# Mutating a minibinder against ClpS

The target is ClpS from Pseudomonas savastanoi pv. phaseolicola, the adapter protein that delivers substrates to the ATP-dependent Clp protease. The site is a patch of helices and adjoining loops, where hydrophobic side chains lie among charged ones.

Target sequence: MHAFSKIRLTFNQDSPQSHEDDAAGIAVQDAKPTLQAPPMYKVVLFNDDYTPMDFVVEVLEVFFNLNRELATKVMLAVHTEGRAVCGLFTRDIAETKAMQVNQYARESQHPLLCEIEKDG

Starting binder, 66 residues: MSVEELAAEIKRLYERAVRLAGEKNGDIAELVIAFFGPKIAEGSDDPEYWRILIRPAESLLRVLER

Co-folded model of the target and the binder:
């Protein structure tokens, strides 16, 4: 059957993406099969007095696939609450989203800040 | 512009934003009111207080008019 449950092996915790997957199963891990959800991370935008509202809406539409109405709601929540969650992702995806948003903001000459926070 | 003229301009932009938001989604209108309403109600005799609101209001209108 799934002979590759020949796990040598443990369930992996999230670790830096740079670790090599030696699919050959060297790293010693728990071999127990489990249906654990991976740790999730919020991607969060923070308010500032300089980034235009239409830019924030664009970011939410492009990087988080929100429709215009929801993106507008989240953008207004950033201004009203000081911050708002844009989405929930596994760690690697959340890190990538935050990096992309920050890079796009800086290229567009805006101080918009995006960070991740562990959910829970 | 005088403080009175700046405040009137912000109120005009705000009222337009609330109306456009309400035509699309009442929840958005509530958020527009929550963001601008307290700022307008507090007010100020400092013209810069009002000037810094012009760009956010215009940016919001661009979002709502698209």
């Amino acid at each position: 059957m799934h002979a590759f449950s020949k796990i040598r092996l443990t369930f992996n915790q999230d670790s830096p993406q740079s670790h090599e997957d030696d699919a050959a199963g060297i790293a010693v891990q728990d071999a127990k099969p489990t249906l654990q959800a991976p740790p999730m991370y919020k991607v969060v935008l923070f308010n500032d007095d300089y980034t235009p509202m239409d830019f924030v809406v664009e970011v939410l539409e492009v990087f988080f696939n929100l429709n215009r109405e929801l993106a507008t709601k989240v953008m207004l929540a950033v201004h009203t609450e000081g911050r708002a969650v844009c989405g929930l992702f596994t760690r690697d995806i959340a890190e990538t989203k935050a990096m992309q948003v920050n890079q796009y903001a800086r290229e567009s000459q805006h101080p918009l800040l995006c960070e991740i926070e562990k959910d829970g | 512009m005088s403080v009175e003229e700046l405040a009137a301009e912000i109120k005009r932009l705000y009222e337009r934003a609330v109306r456009l938001a309400g035509e699309k989604n009442g929840d958005i209108a509530e958020l527009v009111i929550a963001f601008f309403g307290p700022k307008i109600a507090e007010g100020s005799d400092d013209p810069e207080y009002w000037r810094i609101l012009i760009r956010p209001a215009e940016s919001l209108l661009r979002v709502l008019e698209r």

The structures and the effects on binding all come from prediction, so treat them as presumably reasonable guesses and not as measurements.

At the start, the binder's second helix lays Asp27, Ile28, Leu31 and Phe35 along the target helix that carries Glu69, Thr72, Lys73, Leu76 and His79. From its third helix, Ser59, Leu60, Arg62 and Val63 meet the surface around target Met53, Asp54 and Val57. Each mutant is made from the best design so far, the parent sequence, and compared with it.

## I28R

Against ClpS, the I28R mutant is predicted to perform far worse than the parent sequence. Ile28, in the second helix, rests on target Glu69, Thr72 and Lys73, and with arginine there the binder cannot be placed reliably. The isoleucine probably uses the nonpolar parts of those side chains, whereas arginine brings bulk and a positive charge next to the lysine.

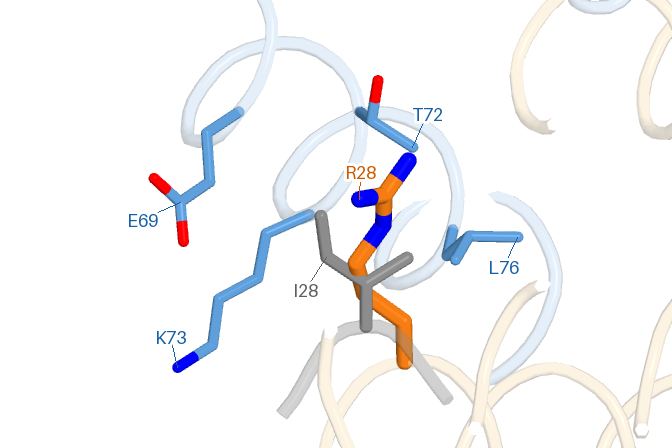
I28R, with the old side chain gray, the new one orange, and target Glu69, Thr72, Lys73 and Leu76 blue. Throughout, dashed lines are the polar contacts of just the one model drawn; the description keeps to bonds found in a majority of the models.

## N25D+D27E

N25D+D27E seems to enhance predicted affinity greatly. Asn25, in a binder loop, only grazes target Glu69 and Lys73, but Asp25 forms a salt bridge with that lysine. Glu27 keeps the packing and salt bridge that Asp27 makes there. Flanking the lysine with carboxylates plausibly explains the gain, though neither mutation is tested alone. Both are carried forward.

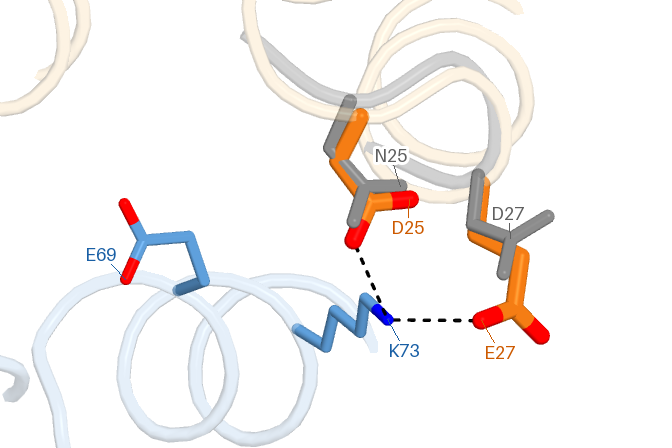
N25D+D27E beside target Glu69 and Lys73.

## I28Q

If you make I28Q in this binder, modelled binding goes down sharply. Again no trustworthy docking emerges. Glutamine is neutral, so charge alone cannot account for both results at this position. More likely, the spot against target Thr72 and Lys73 needs a compact hydrophobic side chain.

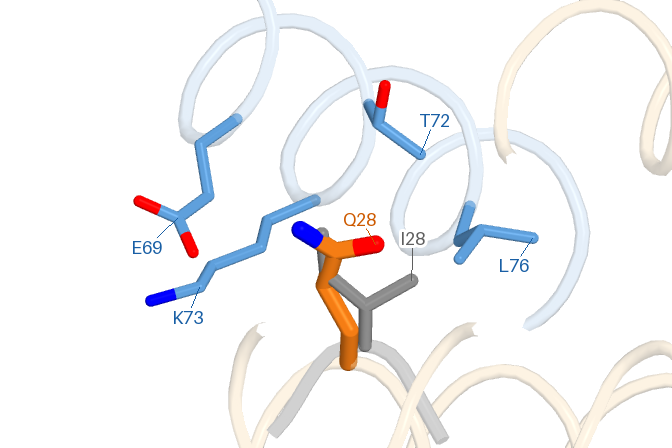
I28Q with target Glu69, Thr72, Lys73 and Leu76.

## L31Y

The L31Y mutant is expected to perform far worse than the parent sequence. Leu31, in the second helix, lies across target Lys73 and Leu76. Tyrosine keeps Leu76 and reaches Ala77 but leaves Lys73, suggesting that its long, rigid ring fits the space poorly.

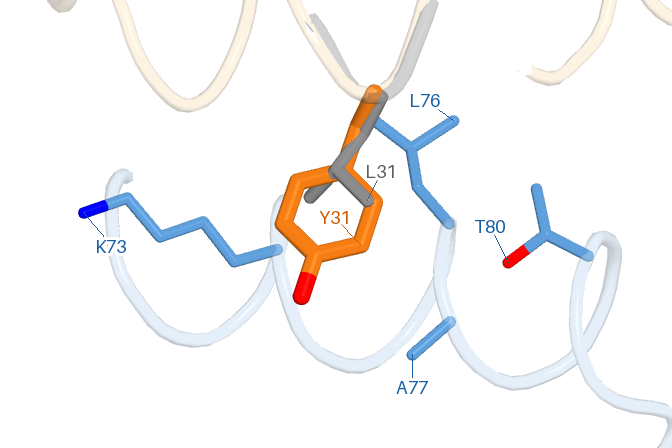
L31Y near target Lys73, Leu76, Ala77 and Thr80.

## V63D

V63D appears to diminish computed affinity severely. Val63, late in the third helix, sits against target Asp54, Val57 and Thr72, while the aspartate mutant finds no convincing binding mode. Burying a carboxylate beside another acid would presumably cost both desolvation and repulsion.

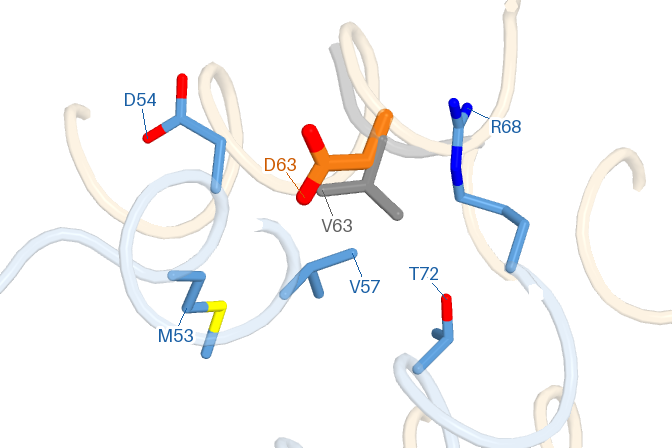
V63D laid onto the earlier design's pose, with target Met53, Asp54, Val57, Arg68 and Thr72.

## D25S+F35Y

With D25S+F35Y, predicted binding goes down. Ser25 trades the salt bridge to target Lys73 for a hydrogen bond to target Glu69, and binder Glu27 now lies close to that same acid. Tyr35 touches target Met53, His79 and Thr80, just as Phe35 does in the parent. The contacts point to poorer electrostatics, but the tyrosine may contribute too.

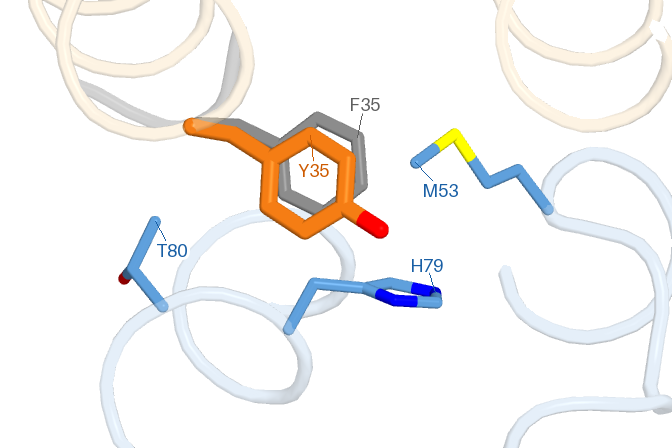
F35Y against target Met53, His79 and Thr80.

## D25V+I28M

Against ClpS, the D25V+I28M mutant is computed to fare far worse than the parent sequence. Its placement is too uncertain to read contacts from. It removes a charged partner of target Lys73 and replaces the branched Ile28 with a longer, more flexible side chain, and either change could be responsible.

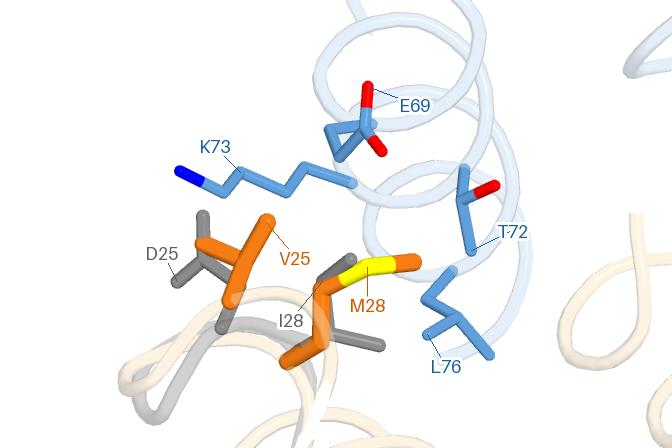
D25V+I28M laid onto the earlier design's pose, with target Glu69, Thr72, Lys73 and Leu76.

## F35V

F35V seems to enhance affinity in the model. Phe35, in the second helix, contacts target Met53, His79 and Thr80. Valine keeps His79 and picks up Leu76, while the binder's neighbouring Phe36 takes over on Met53. My reading is that the smaller side chain lets the helix seat more comfortably. F35V joins the parent sequence.

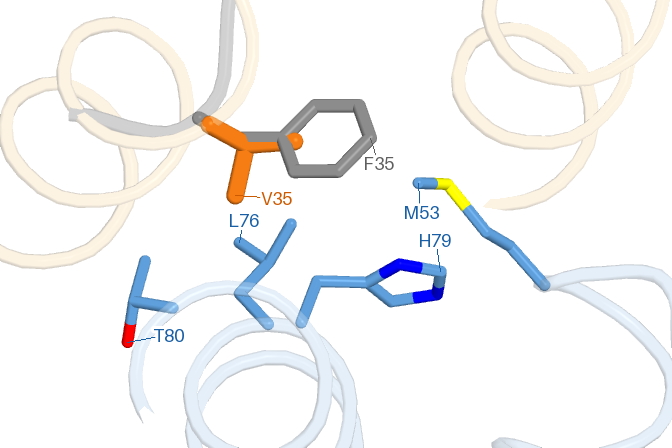
F35V among target Met53, Leu76, His79 and Thr80.

## V63Q

If you make V63Q, expected binding drops steeply. Glutamine retains target Val57 but loses valine's contacts with Asp54 and Thr72. A new backbone hydrogen bond from binder Arg66 to target Arg68 evidently does not compensate. As with aspartate, a polar group seems ill suited to this spot.

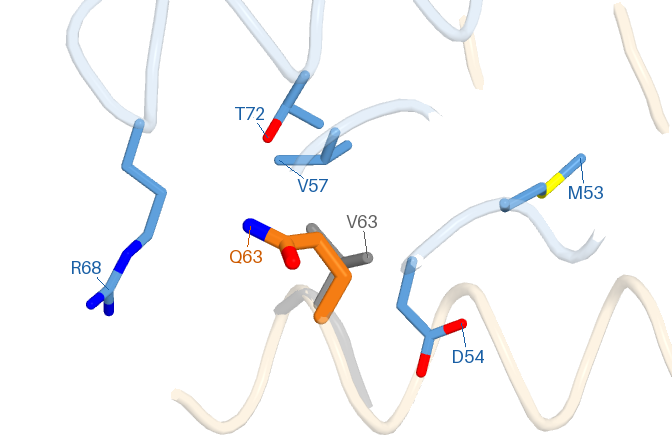
V63Q with target Met53, Asp54, Val57, Arg68 and Thr72.

## E27W+L60M

The E27W+L60M mutant is predicted to perform far worse than the parent sequence. Trp27 still leans on target Lys73 but cannot form the salt bridge. In the third helix, Met60 keeps leucine's contact with target Met53 and extends to Met75 and Leu76. That extra reach does not rescue the pair, and this mutant alone cannot apportion the loss.

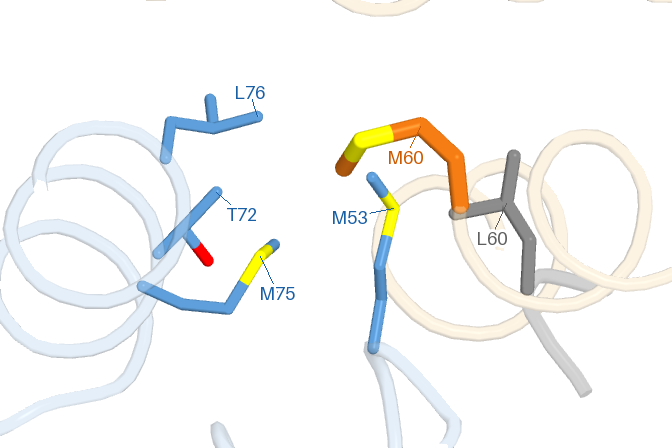
L60M near target Met53, Thr72, Met75 and Leu76.

## L31M+R66E

L31M+R66E seems to leave modelled affinity about intact. Met31 preserves the packing against target Lys73 and Leu76 and adds Ala77. At the binder's C terminus, Glu66 turns a like-charge encounter with target Arg68 into a salt bridge, and binder Val63 gains a backbone hydrogen bond to that arginine. These contacts look favorable and do not explain the lack of gain. Neither mutation is kept.

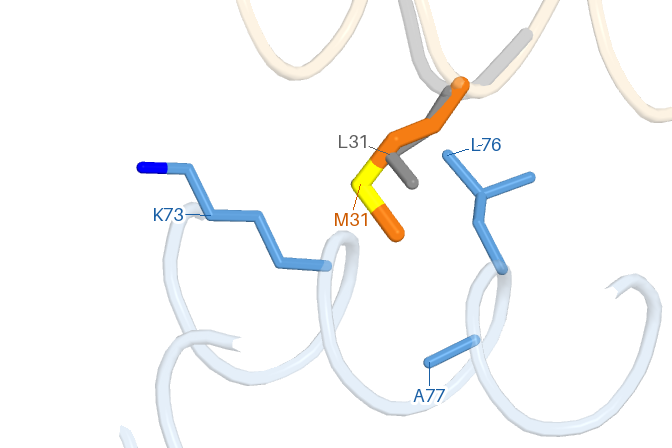
L31M against target Lys73, Leu76 and Ala77.

## V35Y

Make V35Y, and computed binding goes down. Tyrosine keeps target His79 but exchanges Leu76 for Met53, and binder Phe36 loses its own hold on that methionine. This largely reverses the rearrangement seen with F35V, supporting the idea that an aromatic ring is too bulky here.

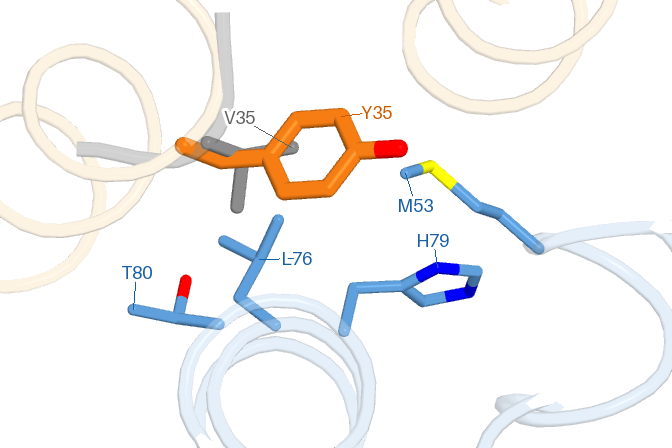
V35Y among target Met53, Leu76, His79 and Thr80.

## V63W

Against ClpS, the V63W mutant is expected to do far worse than the parent sequence. Tryptophan keeps target Asp54 and Val57, spreads to Glu61 and Arg68, hydrogen-bonds to Thr72 and makes a backbone hydrogen bond to Arg68. Binder Val32 and Pro56 gain contacts with target Leu76 and Met53 respectively, while binder Arg66 stops packing against Arg68. The contacts do not explain so large a loss, though the indole may strain the fit.

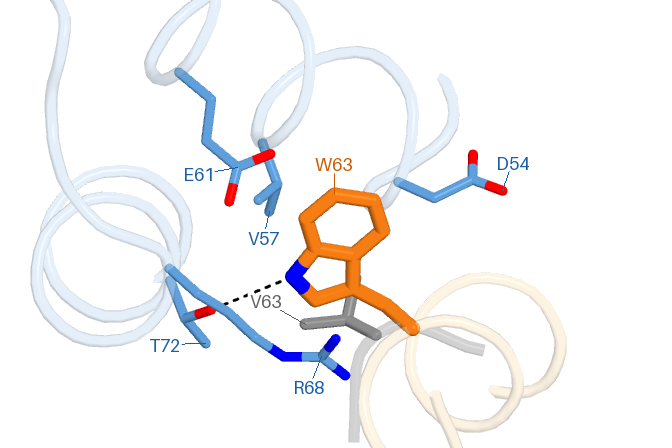
V63W with the old binder laid onto the new pose, showing target Asp54, Val57, Glu61, Arg68 and Thr72.

## S59K

S59K seems to diminish predicted affinity greatly. Ser59, in the third helix, touches target Met53 and hydrogen-bonds to the backbone of Met53 and Asp54 as well as to the Asp54 side chain. Lysine instead lies against Pro52 and Asp54, forming a salt bridge with the latter, and binder Leu60 comes off Met53. A flexible ion pair is probably a poor substitute for serine's close approach to the main chain.

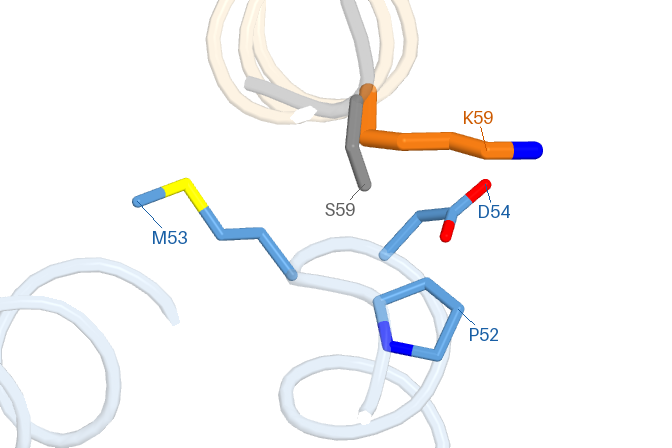
S59K beside target Pro52, Met53 and Asp54.

## I10A

If you make I10A, modelled binding more or less stays put. Position 10 is in the binder's first helix, where neither side chain makes lasting contact with ClpS. The interface shifts nonetheless: binder Pro56 gains target Met53, while Leu60 loses it and Val63 loses target Thr72. With no clear benefit, the parent keeps Ile10.

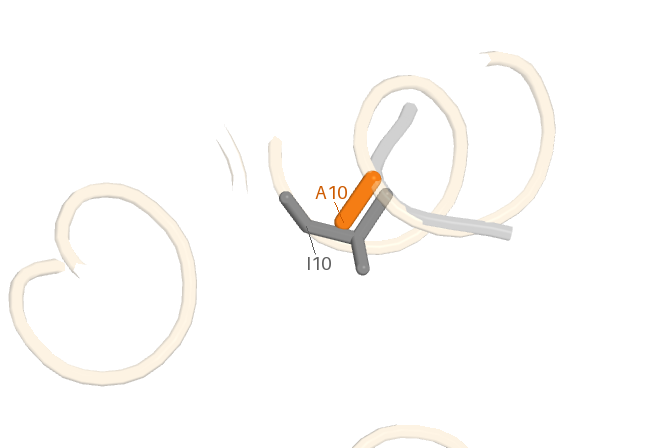
I10A, with no target residue close enough to be drawn.

## E27W

The E27W mutant is predicted to perform worse than the parent sequence. Packing against target Lys73 survives but the salt bridge goes, which argues that the charge at position 27 matters. The loss is smaller than with E27W+L60M, so Met60 probably adds a penalty, at least alongside tryptophan.

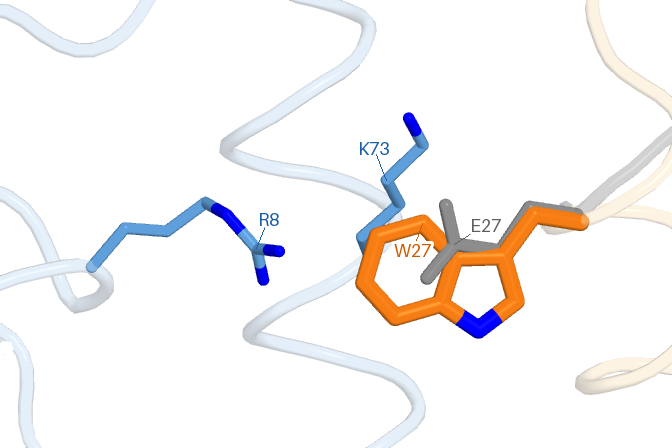
E27W with target Arg8 and Lys73.

## D25N+A34F

D25N+A34F appears to cut computed affinity sharply. Asn25 gives up the salt bridge to target Lys73, instead touching Glu69 and hydrogen-bonding to it. In the second helix, Ala34 hardly reaches target Thr80, whereas Phe34 contacts both Thr80 and Met1. The lost charge is a likely contributor, but its effect cannot be separated from the added bulk.

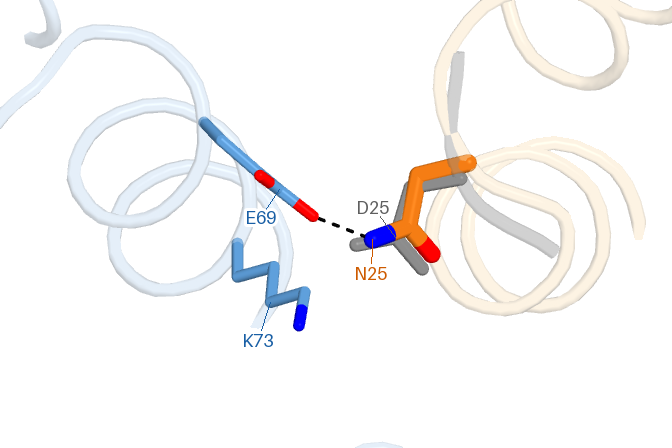
D25N beside target Glu69 and Lys73.

## P56Q

With P56Q, predicted binding goes up. Pro56, in the third helix, only brushes target Met53. Glutamine packs against it and hydrogen-bonds to the target backbone at Asp49, Thr51 and Met53. Binder Ile52 also gains target Asp49 and Tyr50, and Val32 gains Leu76, while binder Val63 and Arg66 lose their packing against Thr72 and Arg68 respectively. An amide can both donate and accept hydrogen bonds, which probably suits the exposed main chain of this loop. P56Q is kept.

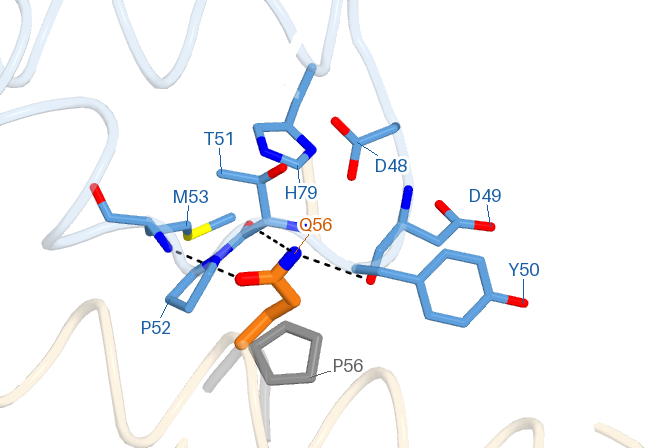
P56Q with target Asp48, Asp49, Tyr50, Thr51, Pro52, Met53 and His79.

## What ClpS wants from a binder

The best design carries N25D+D27E+F35V+P56Q. It is predicted to bind far better than the starting binder, and its interface is modelled with confidence.

Final sequence: MSVEELAAEIKRLYERAVRLAGEKDGEIAELVIAVFGPKIAEGSDDPEYWRILIRQAESLLRVLER

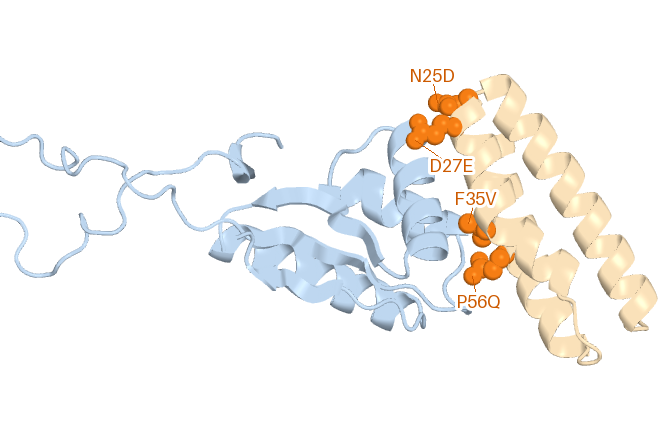
The whole final complex, with the target pale blue, the binder pale orange, and the side chains that differ from the start as orange spheres.

The predictions favor acidic side chains at binder positions 25 and 27, both paired with target Lys73. Beside them they favor an aliphatic strip of Ile28, Leu31, Val32 and Val35 along target Thr72, Lys73, Leu76 and His79. Methionine appears tolerable at 31, at least together with R66E, and valine does better at 35 than either aromatic residue tried.

Across the site, binder Phe36 and Leu60 cover target Met53, and Ile52 rests on Asp49 and Tyr50. Here the predictions favor neutral polar side chains that reach the target backbone, namely glutamine at 56 and serine at 59. Binder Arg62 pairs with target Asp54, and the small, hydrophobic Val63 fits against Asp54 and Val57.

The predictions argue against polar or charged residues at 28 and 63, large rings at 31, 35 and 63, lysine at 59, and removing the acids around target Lys73. Extra contacts alone are a poor guide, since several bulkier mutants touch more of ClpS and are still predicted to bind less well.